# Substitutions in a minibinder against the nucleoid-associated protein Aocu_14510

The binder covers a largely helical surface of Aocu_14510, a nucleoid-associated protein from Acholeplasmataceae. This surface combines the target's N-terminal helix with a helical stretch near its C-terminus, and presents methionines and other hydrophobic side chains among glutamines and charged residues.

Target sequence: MNPAMINKIKKLQKQMEEAQEALQSREFIGKASGVEVIMQGTRQVIDVKINPELLDEVELLQDAVLLAVNDALHQIDKEQESTMGQFTGGMGGFGF

Starting binder sequence: SRELRRLRRQLEELKREAERARRRGRISASAVRRRLMGLLDPATGGDPNGFWSRAFPSIVLRGLDDIDDLFEAFEIVIESMERR

Predicted complex (target, then binder):
């Protein structure tokens, strides 16, 4: 494989790593019924906010927490696919 | 690391297998690409989004139709993992 092709692979790696680092530094807010769960793109939960009116409705609160967590995770999954999807044509079709 | 040494051992085994298959005229780039991707373990620490075990290797390999290029590109992927 020639040096020009090796350099293309290394450039692609750098571009993809930068995009992943940008994703990992972003915050995503999952929301449901008065609950907010704030996650970083690493999937680290960094804050939880609960409307105090839910404290008297335990089952609703439990459901809202589940939905808010999964909403944040779904947003991260979508953004990961979108972010990496921009590169699917990058090396495709190249004759190394 | 222990995982990367295993990966390199498996890569060398696959190269030998591919060389035998090539002498028999019974090898395809698509089969080699599939086998190379199969060596990657998403359980490897530090890969929560599948960057090293799926996204980057997949994109690098998907456009290559030459078996020697596939092995060389995969070597570059491994080298990049080692420098993390």
């Amino acid at each position: 494989m020639n040096p020009a092709m090796i350099n293309k692979i290394k450039k692609l790696q750098k571009q993809m790593e930068e995009a992943q680092e940008a994703l990992q530094s972003r915050e995503f807010i999952g929301k449901a019924s008065g609950v907010e769960v704030i996650m970083q793109g690493t999937r680290q939960v960094i804050d939880v906010k609960i409307n105090p009116e839910l404290l008297d409705e335990v089952e609703l609160l439990q459901d809202a927490v589940l939905l808010a967590v999964n909403d944040a995770l779904h947003q991260i999954d979508k953004e990961q696919e979108s972010t990496m999807g921009q590169f699917t044509g990058g090396m495709g079709g190249f004759g190394f | 690391s222990r995982e990367l040494r295993r990966l390199r051992r498996q890569l060398e085994e696959l190269k030998r297998e591919a060389e035998r298959a090539r002498r028999r005229g019974r090898i395809s780039a698509s089969a080699v690409r599939r086998r190379l991707m199969g060596l990657l373990d998403p359980a490897t620490g530090g890969d929560p989004n599948g960057f090293w075990s799926r996204a980057f290797p997949s994109i690098v390999l998907r456009g290559l139709d030459d078996i020697d290029d596939l092995f060389e590109a995969f070597e570059i992927v491994i080298e990049s993992m080692e420098r993390r």

The 84-residue minibinder meets the target through its third and fourth helices. All structures and changes in binding described here come from computation, not experiment. Each step introduces substitutions into the running best and is judged against it; because they come in pairs, their individual effects can only be inferred.

## Step 1: G63M and L64V

Binder G63, in helix 3, only grazes target M91, and L64, in the following loop, has no steady partner. The G63M/L64V variant is predicted to associate more readily than the starting design and becomes the running best. M63 lies against target M5, K8 and I9, and V64 against M5. Added hydrophobic burial probably outweighs the lost hydrogen bond between binder S80 and target Q13.

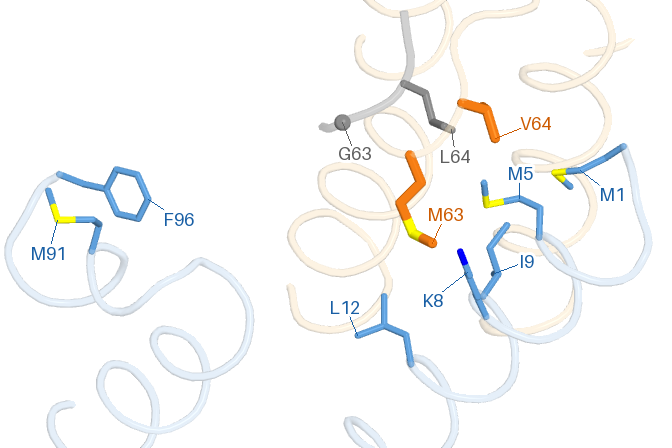
G63M and L64V near target M5, K8 and I9, with old side chains gray, new ones orange and target residues blue. Dashes in these pictures mark polar contacts in a single prediction; some don't hold up in repeat predictions, and the text doesn't count them.

## Step 2: F51Y and R83V

Binder F51, in helix 3, touches target Q20 and M84; R83, in helix 4, hydrogen-bonds to target Q13 near the like-charged K10. In sum, the prediction is a neutral change, and the running best stands. Y51 keeps only M84 and V83 disengages, while binder W52 gains target Q20, T83 and F87, perhaps in compensation.

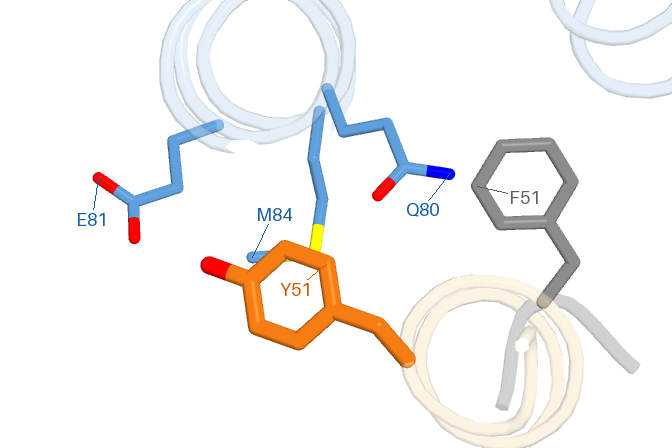
F51Y near target Q80, E81 and M84, with the old binder overlaid on the new pose.

## Step 3: I76S and E79Y

In helix 4, I76 rests on target I9, and E79 brushes target K10. With the running best as the baseline, I76S and E79Y sharply lower predicted affinity and are discarded. The variant cannot be placed reliably, so its contacts are unknown, although losing hydrophobic cover over I9 is a plausible cause.

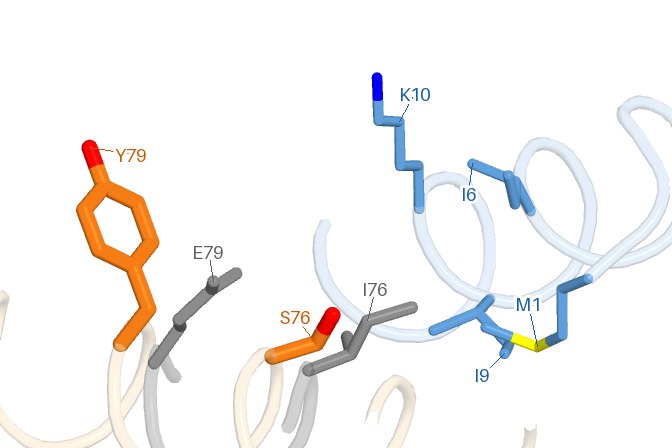
I76S and E79Y with target I6, I9 and K10.

## Step 4: P57A and V60A

In helix 3, P57 makes no lasting target contact, while V60 meets target I9. If both become alanine, binding is expected to improve, and the pair is carried forward. A57 stays off the target and A60 only skims I9 and L12, but binder N49 gains hydrogen bonds to target Q20 and Q24, and W52 reaches target A19. Removing proline and trimming valine may let the helix settle more favorably.

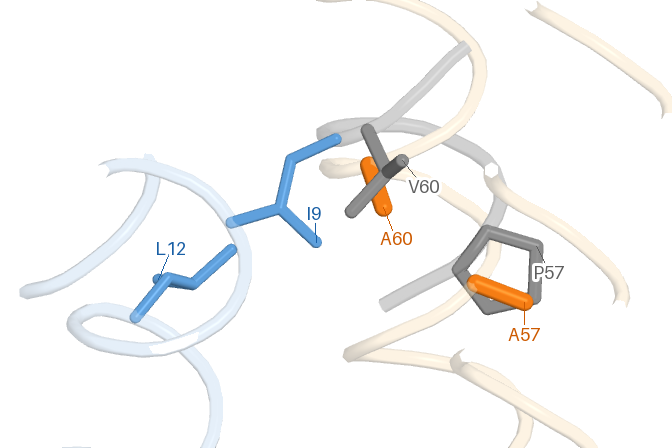
P57A and V60A with target I9 and L12.

## Step 5: A55L and I59E

In helix 3, A55 touches target M84, and I59 sits among target L12, M16, F87 and T88. With A55L and I59E, modelled association seems to hold, and neither is adopted. L55 adds M16, whereas E59 retains only M16, so a hydrophobic gain may offset a loss.

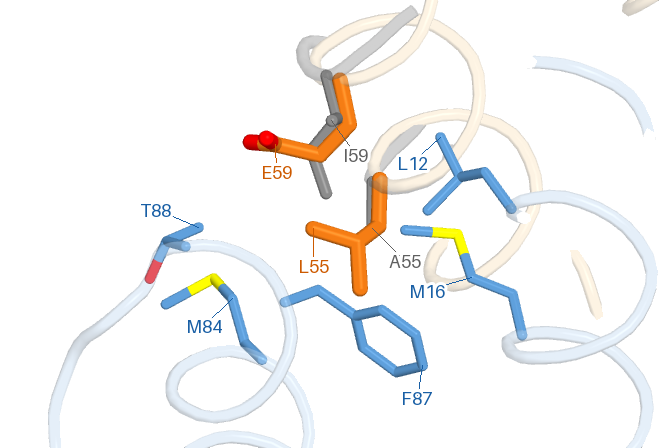
A55L and I59E with target L12, M16, M84 and F87.

## Step 6: E72R and R83A

In helix 4, E72 lies against target M1 and hydrogen-bonds to its backbone, while R83 now forms a salt bridge with target E17. The variant is predicted to associate about as readily as the running best, which is retained. R72 still touches M1, but the hydrogen bond and salt bridge disappear, suggesting that neither is essential.

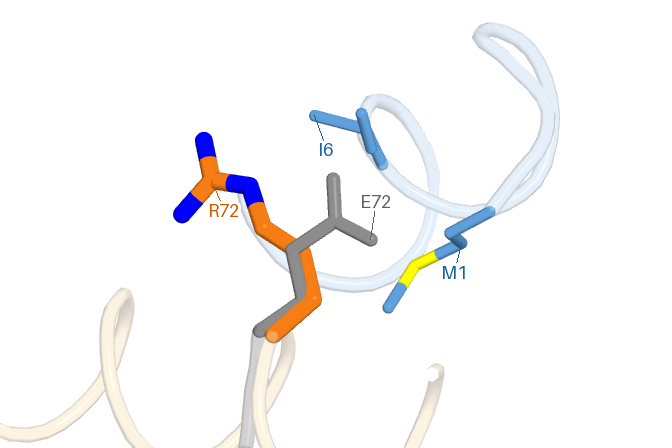
E72R with target M1 and I6.

## Step 7: R83S and R84Q

Binder R83 pairs with target E17, and the terminal R84 hydrogen-bonds to target Q20. The computed result for R83S and R84Q is neutral, leaving the running best unchanged. S83 has no steady partner and Q84 scarcely reaches Q20. Polar contacts at this end probably contribute little, as is common where water competes for them.

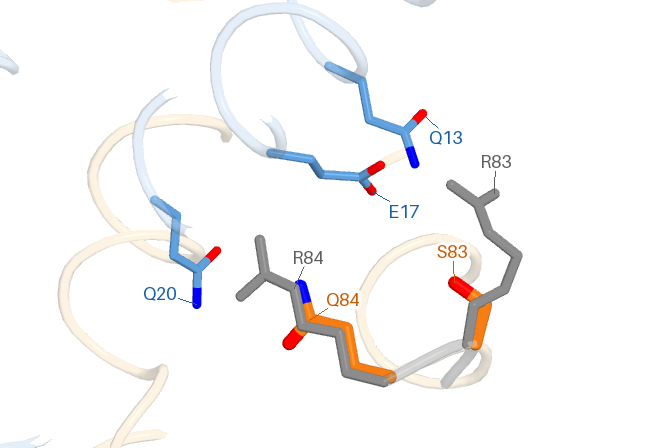
R83S and R84Q with target Q13, E17 and Q20.

## Step 8: F56W and S80Q

F56, in helix 3, nestles among target I9, L12, Q13 and M16; S80, in helix 4, also touches Q13. Relative to the running best, F56W and S80Q greatly lower predicted affinity and are rejected. Both new residues keep those partners, with W56 adding a hydrogen bond to the I9 backbone and binder Q80 one to Q13. Binder I76 shifts from target I9 to I6, and W52 loses target A19, so the extra bulk may unsettle neighboring packing.

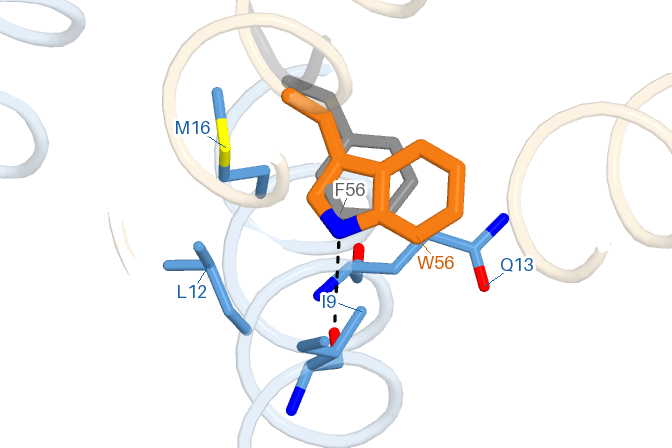
F56W with target I9, L12, Q13 and M16.

## Step 9: M63Y and R83L

Binder M63 covers target M5, K8 and I9, and R83 bridges to target E17. If M63Y and R83L are introduced, binding is expected to weaken, so neither is kept. Y63 merely grazes M5 and L83 disengages, though binder E79 gains a salt bridge with target K10. Since earlier R83 replacements are tolerated, the likelier cause is a rigid ring fitting less well than flexible methionine.

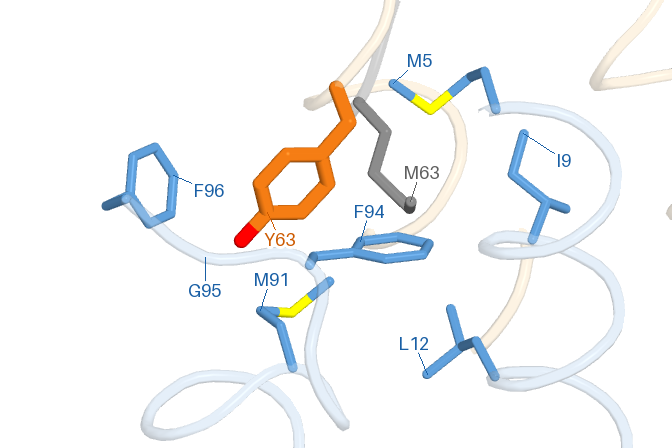
M63Y with target M5, I9 and L12.

## Step 10: R62L and S80G

R62, in helix 3, skims target T88 and F94, while binder S80 contacts target Q13. With R62L and S80G, predicted association appears steady, and the running best stays. L62 has no stable contact and G80 hardly meets Q13, which instead hydrogen-bonds to the backbone of binder I76. Both original side chains seem dispensable.

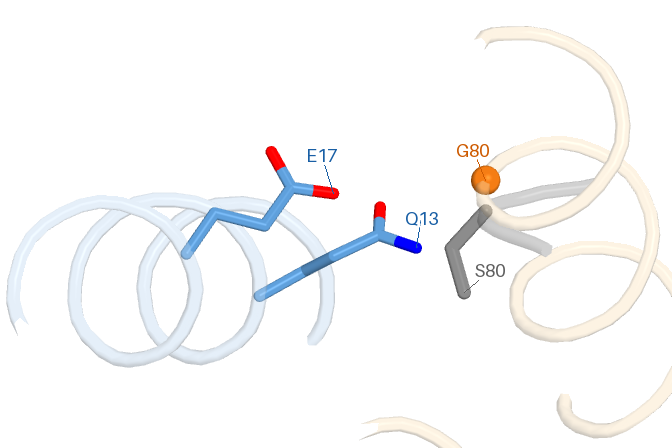
S80G with target Q13 and E17.

## Step 11: A73V and R83Y

In helix 4, A73 lightly touches target M1 and I9, and R83 pairs with target E17. The substitutions amount to a neutral change in predicted binding and are not retained. V73 settles against M1, Y83 loses the salt bridge, and binder E79 forms one with target K10. These peripheral changes may be small or may cancel.

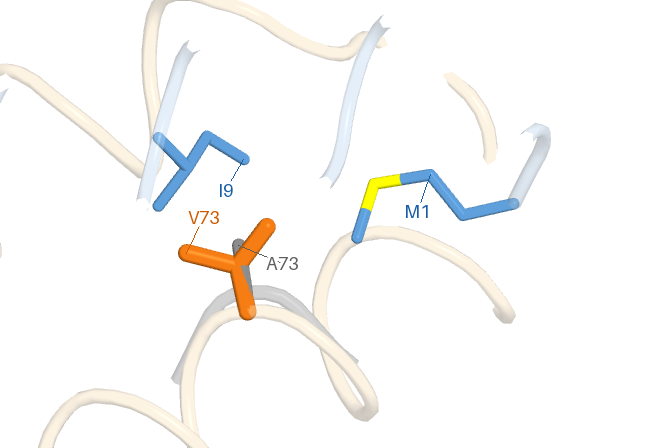
A73V with target M1 and I9.

## Step 12: I59S and M63V

Binder I59 contacts target L12, M16, F87 and T88, and M63 contacts target M5, K8 and I9. Against the running best, I59S and M63V lower computed affinity and are dropped. V63 keeps the same partners, but S59 packs only against L12 while hydrogen-bonding to the F87 backbone, and binder N49 loses its bond to target Q24. Both smaller side chains probably bury less hydrophobic surface.

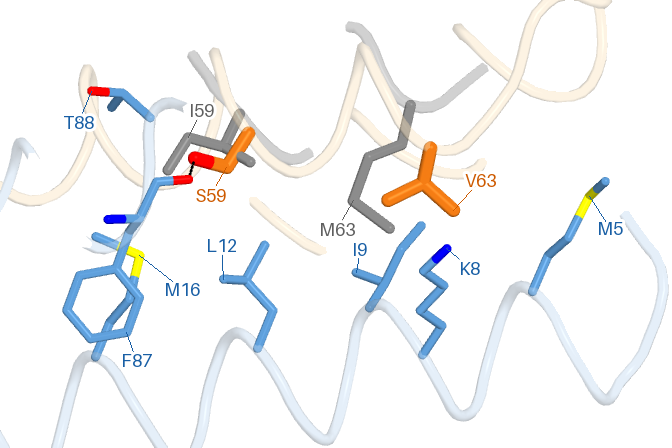
I59S and M63V with target M5, I9, L12 and F87.

## Step 13: F51P and A55L

Early in helix 3, F51 now touches target Q80, M84 and F96, and A55 also meets M84. If F51P and A55L are introduced, binding is predicted to improve, and this variant becomes the running best. P51 keeps M84, while L55 spans target M16 and M84 as binder I59 gives up M16. Leucine may usefully link the two target helices, and proline is often accommodated near a helix's start, but neither effect is isolated.

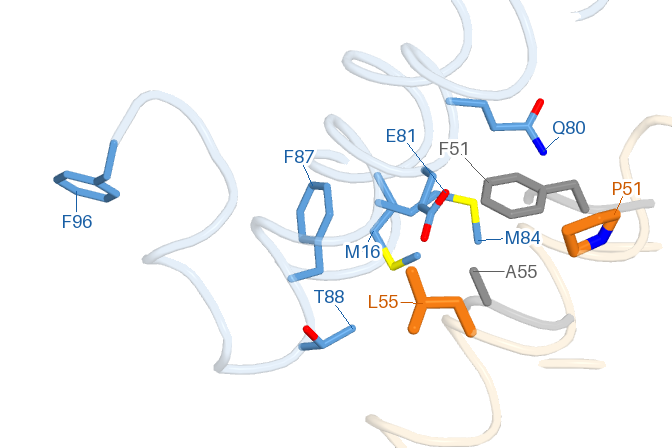
F51P and A55L with target M16, Q80, M84 and F96.

## Step 14: N49L and E72V

N49, in helix 3, hydrogen-bonds to target Q20 and Q24, and binder E72 to the target M1 backbone. With N49L and E72V, modelled association seems to deteriorate, and the pair is set aside. L49 finds no steady partner, V72 touches M1 without the bond, and binder R84 loses its bond to Q20. Given the tolerance of E72R, the missing asparagine amide may matter more.

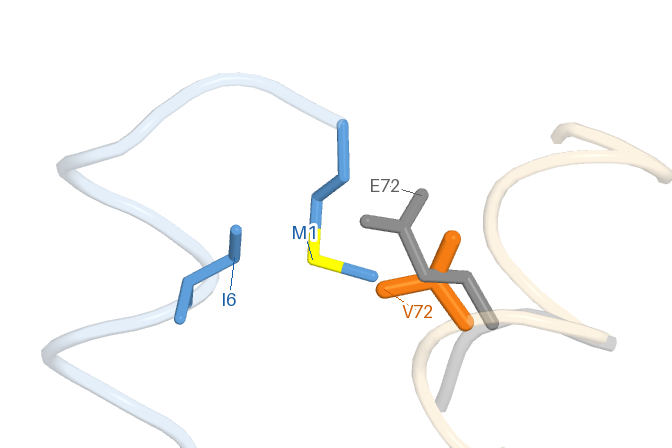
E72V with target M1 and I6.

## Step 15: F56Y and I59T

Binder F56 sits among target I9, L12, Q13 and M16, and I59 against target L12 and F87. The variant is predicted to associate less readily than the running best and is not kept. Y56 preserves its neighbors and hydrogen-bonds to the I9 backbone, but T59 loses F87 and binder N49 releases target Q20 and Q24. Added hydroxyls may suit this mostly hydrophobic patch poorly.

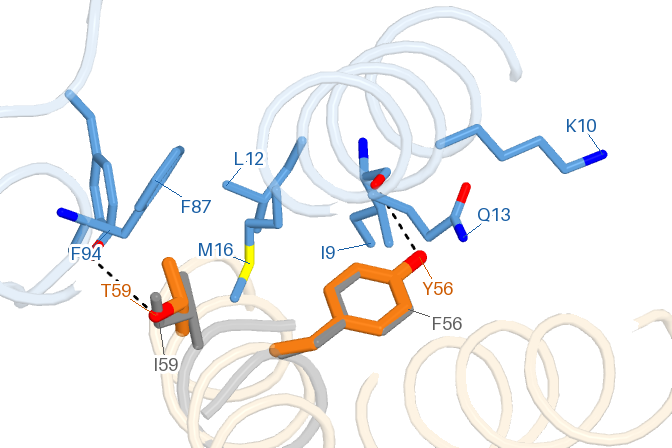
F56Y and I59T with target I9, L12, M16 and F87.

## Step 16: F56I and A60I

The ring of binder F56 spans target I9, L12, Q13 and M16; one turn away, A60 brushes I9 and L12. The prediction for F56I and A60I is a large setback, and both are rejected. I56 reaches only M16, while I60 takes over I9 and Q13. Binder I59 loses target L12 and M63 loses target M5, suggesting that the redistributed bulk shifts helix 3.

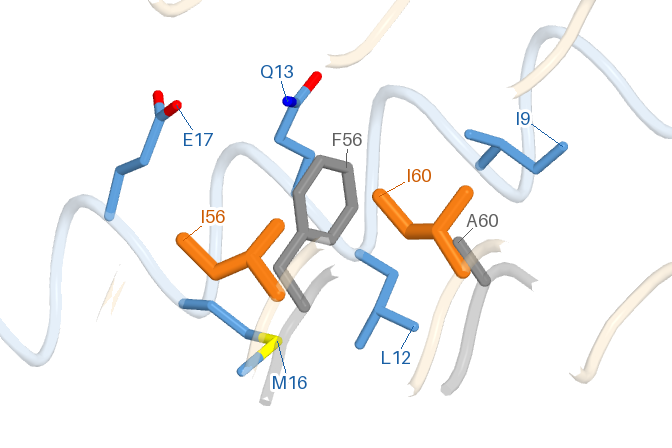
F56I and A60I with target I9, L12, Q13 and M16.

## Step 17: F56Y and E72K

Binder F56 occupies the patch of target I9, L12, Q13 and M16, while E72 bonds to the target M1 backbone. Compared with the running best, F56Y and E72K lower predicted affinity and are discarded. Y56 again bonds to the I9 backbone, binder N49 again loses target Q24, and K72 touches M1 without bonding. Because arginine is tolerated at position 72, tyrosine is the likelier liability.

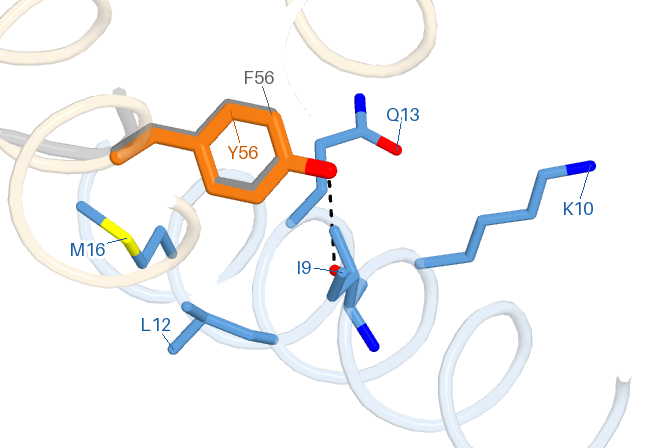
F56Y with target I9, L12, Q13 and M16.

## Step 18: L55F and E72T

Binder L55 links target M16 and M84, and E72 engages target M1. If L55F and E72T are introduced, binding is expected to weaken, so the running best stands. F55 adds target F87 and T88, while T72 stays against M1 without the hydrogen bond. The contacts do not clearly explain the decline.

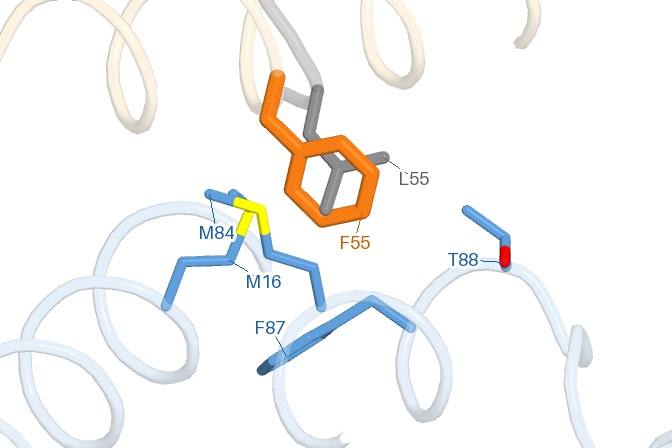
L55F with target M16, M84, F87 and T88.

## Step 19: D69R and E72D

In helix 4, D69 and E72 both touch target M1 and hydrogen-bond to its backbone. With D69R and E72D, predicted association seems to deteriorate severely, and neither is adopted. No reliable pose emerges from which to read contacts. Reversing one charge and shortening the other acid may disrupt an acidic site for the target's N-terminus.

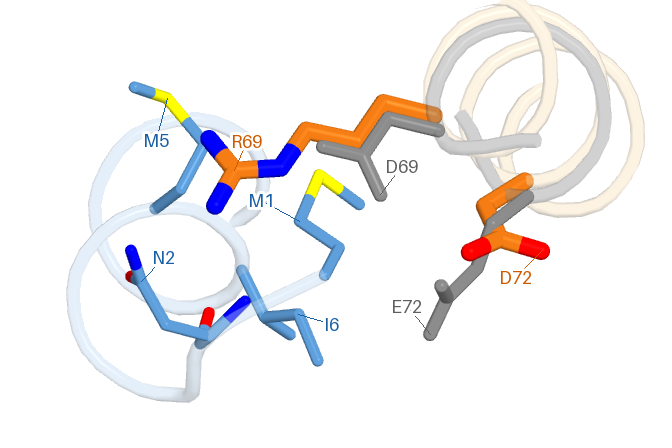
D69R and E72D near target M1, N2, M5 and I6, with the variant overlaid on the earlier design's pose.

## The design with F51P, A55L, P57A, V60A, G63M and L64V

The overall best design comes from step 13 and includes the substitutions of steps 1 and 4. It is predicted to bind far better than the starting design, with a confidently modelled interface.

Final binder sequence: SRELRRLRRQLEELKREAERARRRGRISASAVRRRLMGLLDPATGGDPNGPWSRLFASIALRMVDDIDDLFEAFEIVIESMERR

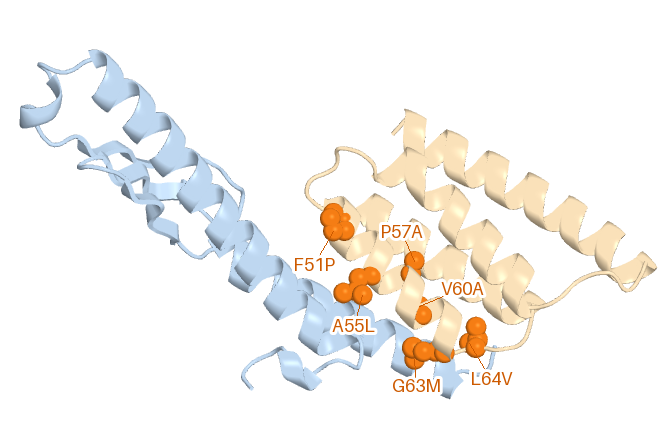
The final complex, with the target pale blue, the binder pale orange and side chains that differ from the start as orange spheres.

The predictions favor a closely fitted hydrophobic face on binder helix 3. W52, never itself varied, and leucine at 55 bridge target M16 and M84. Phenylalanine at 56 covers target I9, L12, Q13 and M16, isoleucine at 59 joins target L12 to F87, and methionine at 63 with valine at 64 extends the face to target M5. Proline at 51 and alanines at 57 and 60 accompany this arrangement, although their separate contributions are unresolved.

Around that face, the predictions favor asparagine at 49 for target Q20 and Q24, a hydrophobic residue at 76 against target I9, and probably an acid at 69 beside target M1. Binder positions 62, 83 and 84 appear permissive; position 72 accepts arginine, but its other replacements occur only in pairs predicted to bind less well.

The changes to avoid, with the caution that each is seen only in a pair, are replacing F56, adding bulk at 60, placing aromatic rings at 55 or 63, and putting small polar residues at 59 or 76. At the center of this interface, predicted binding appears to depend more on hydrophobic fit than on additional hydrogen bonds.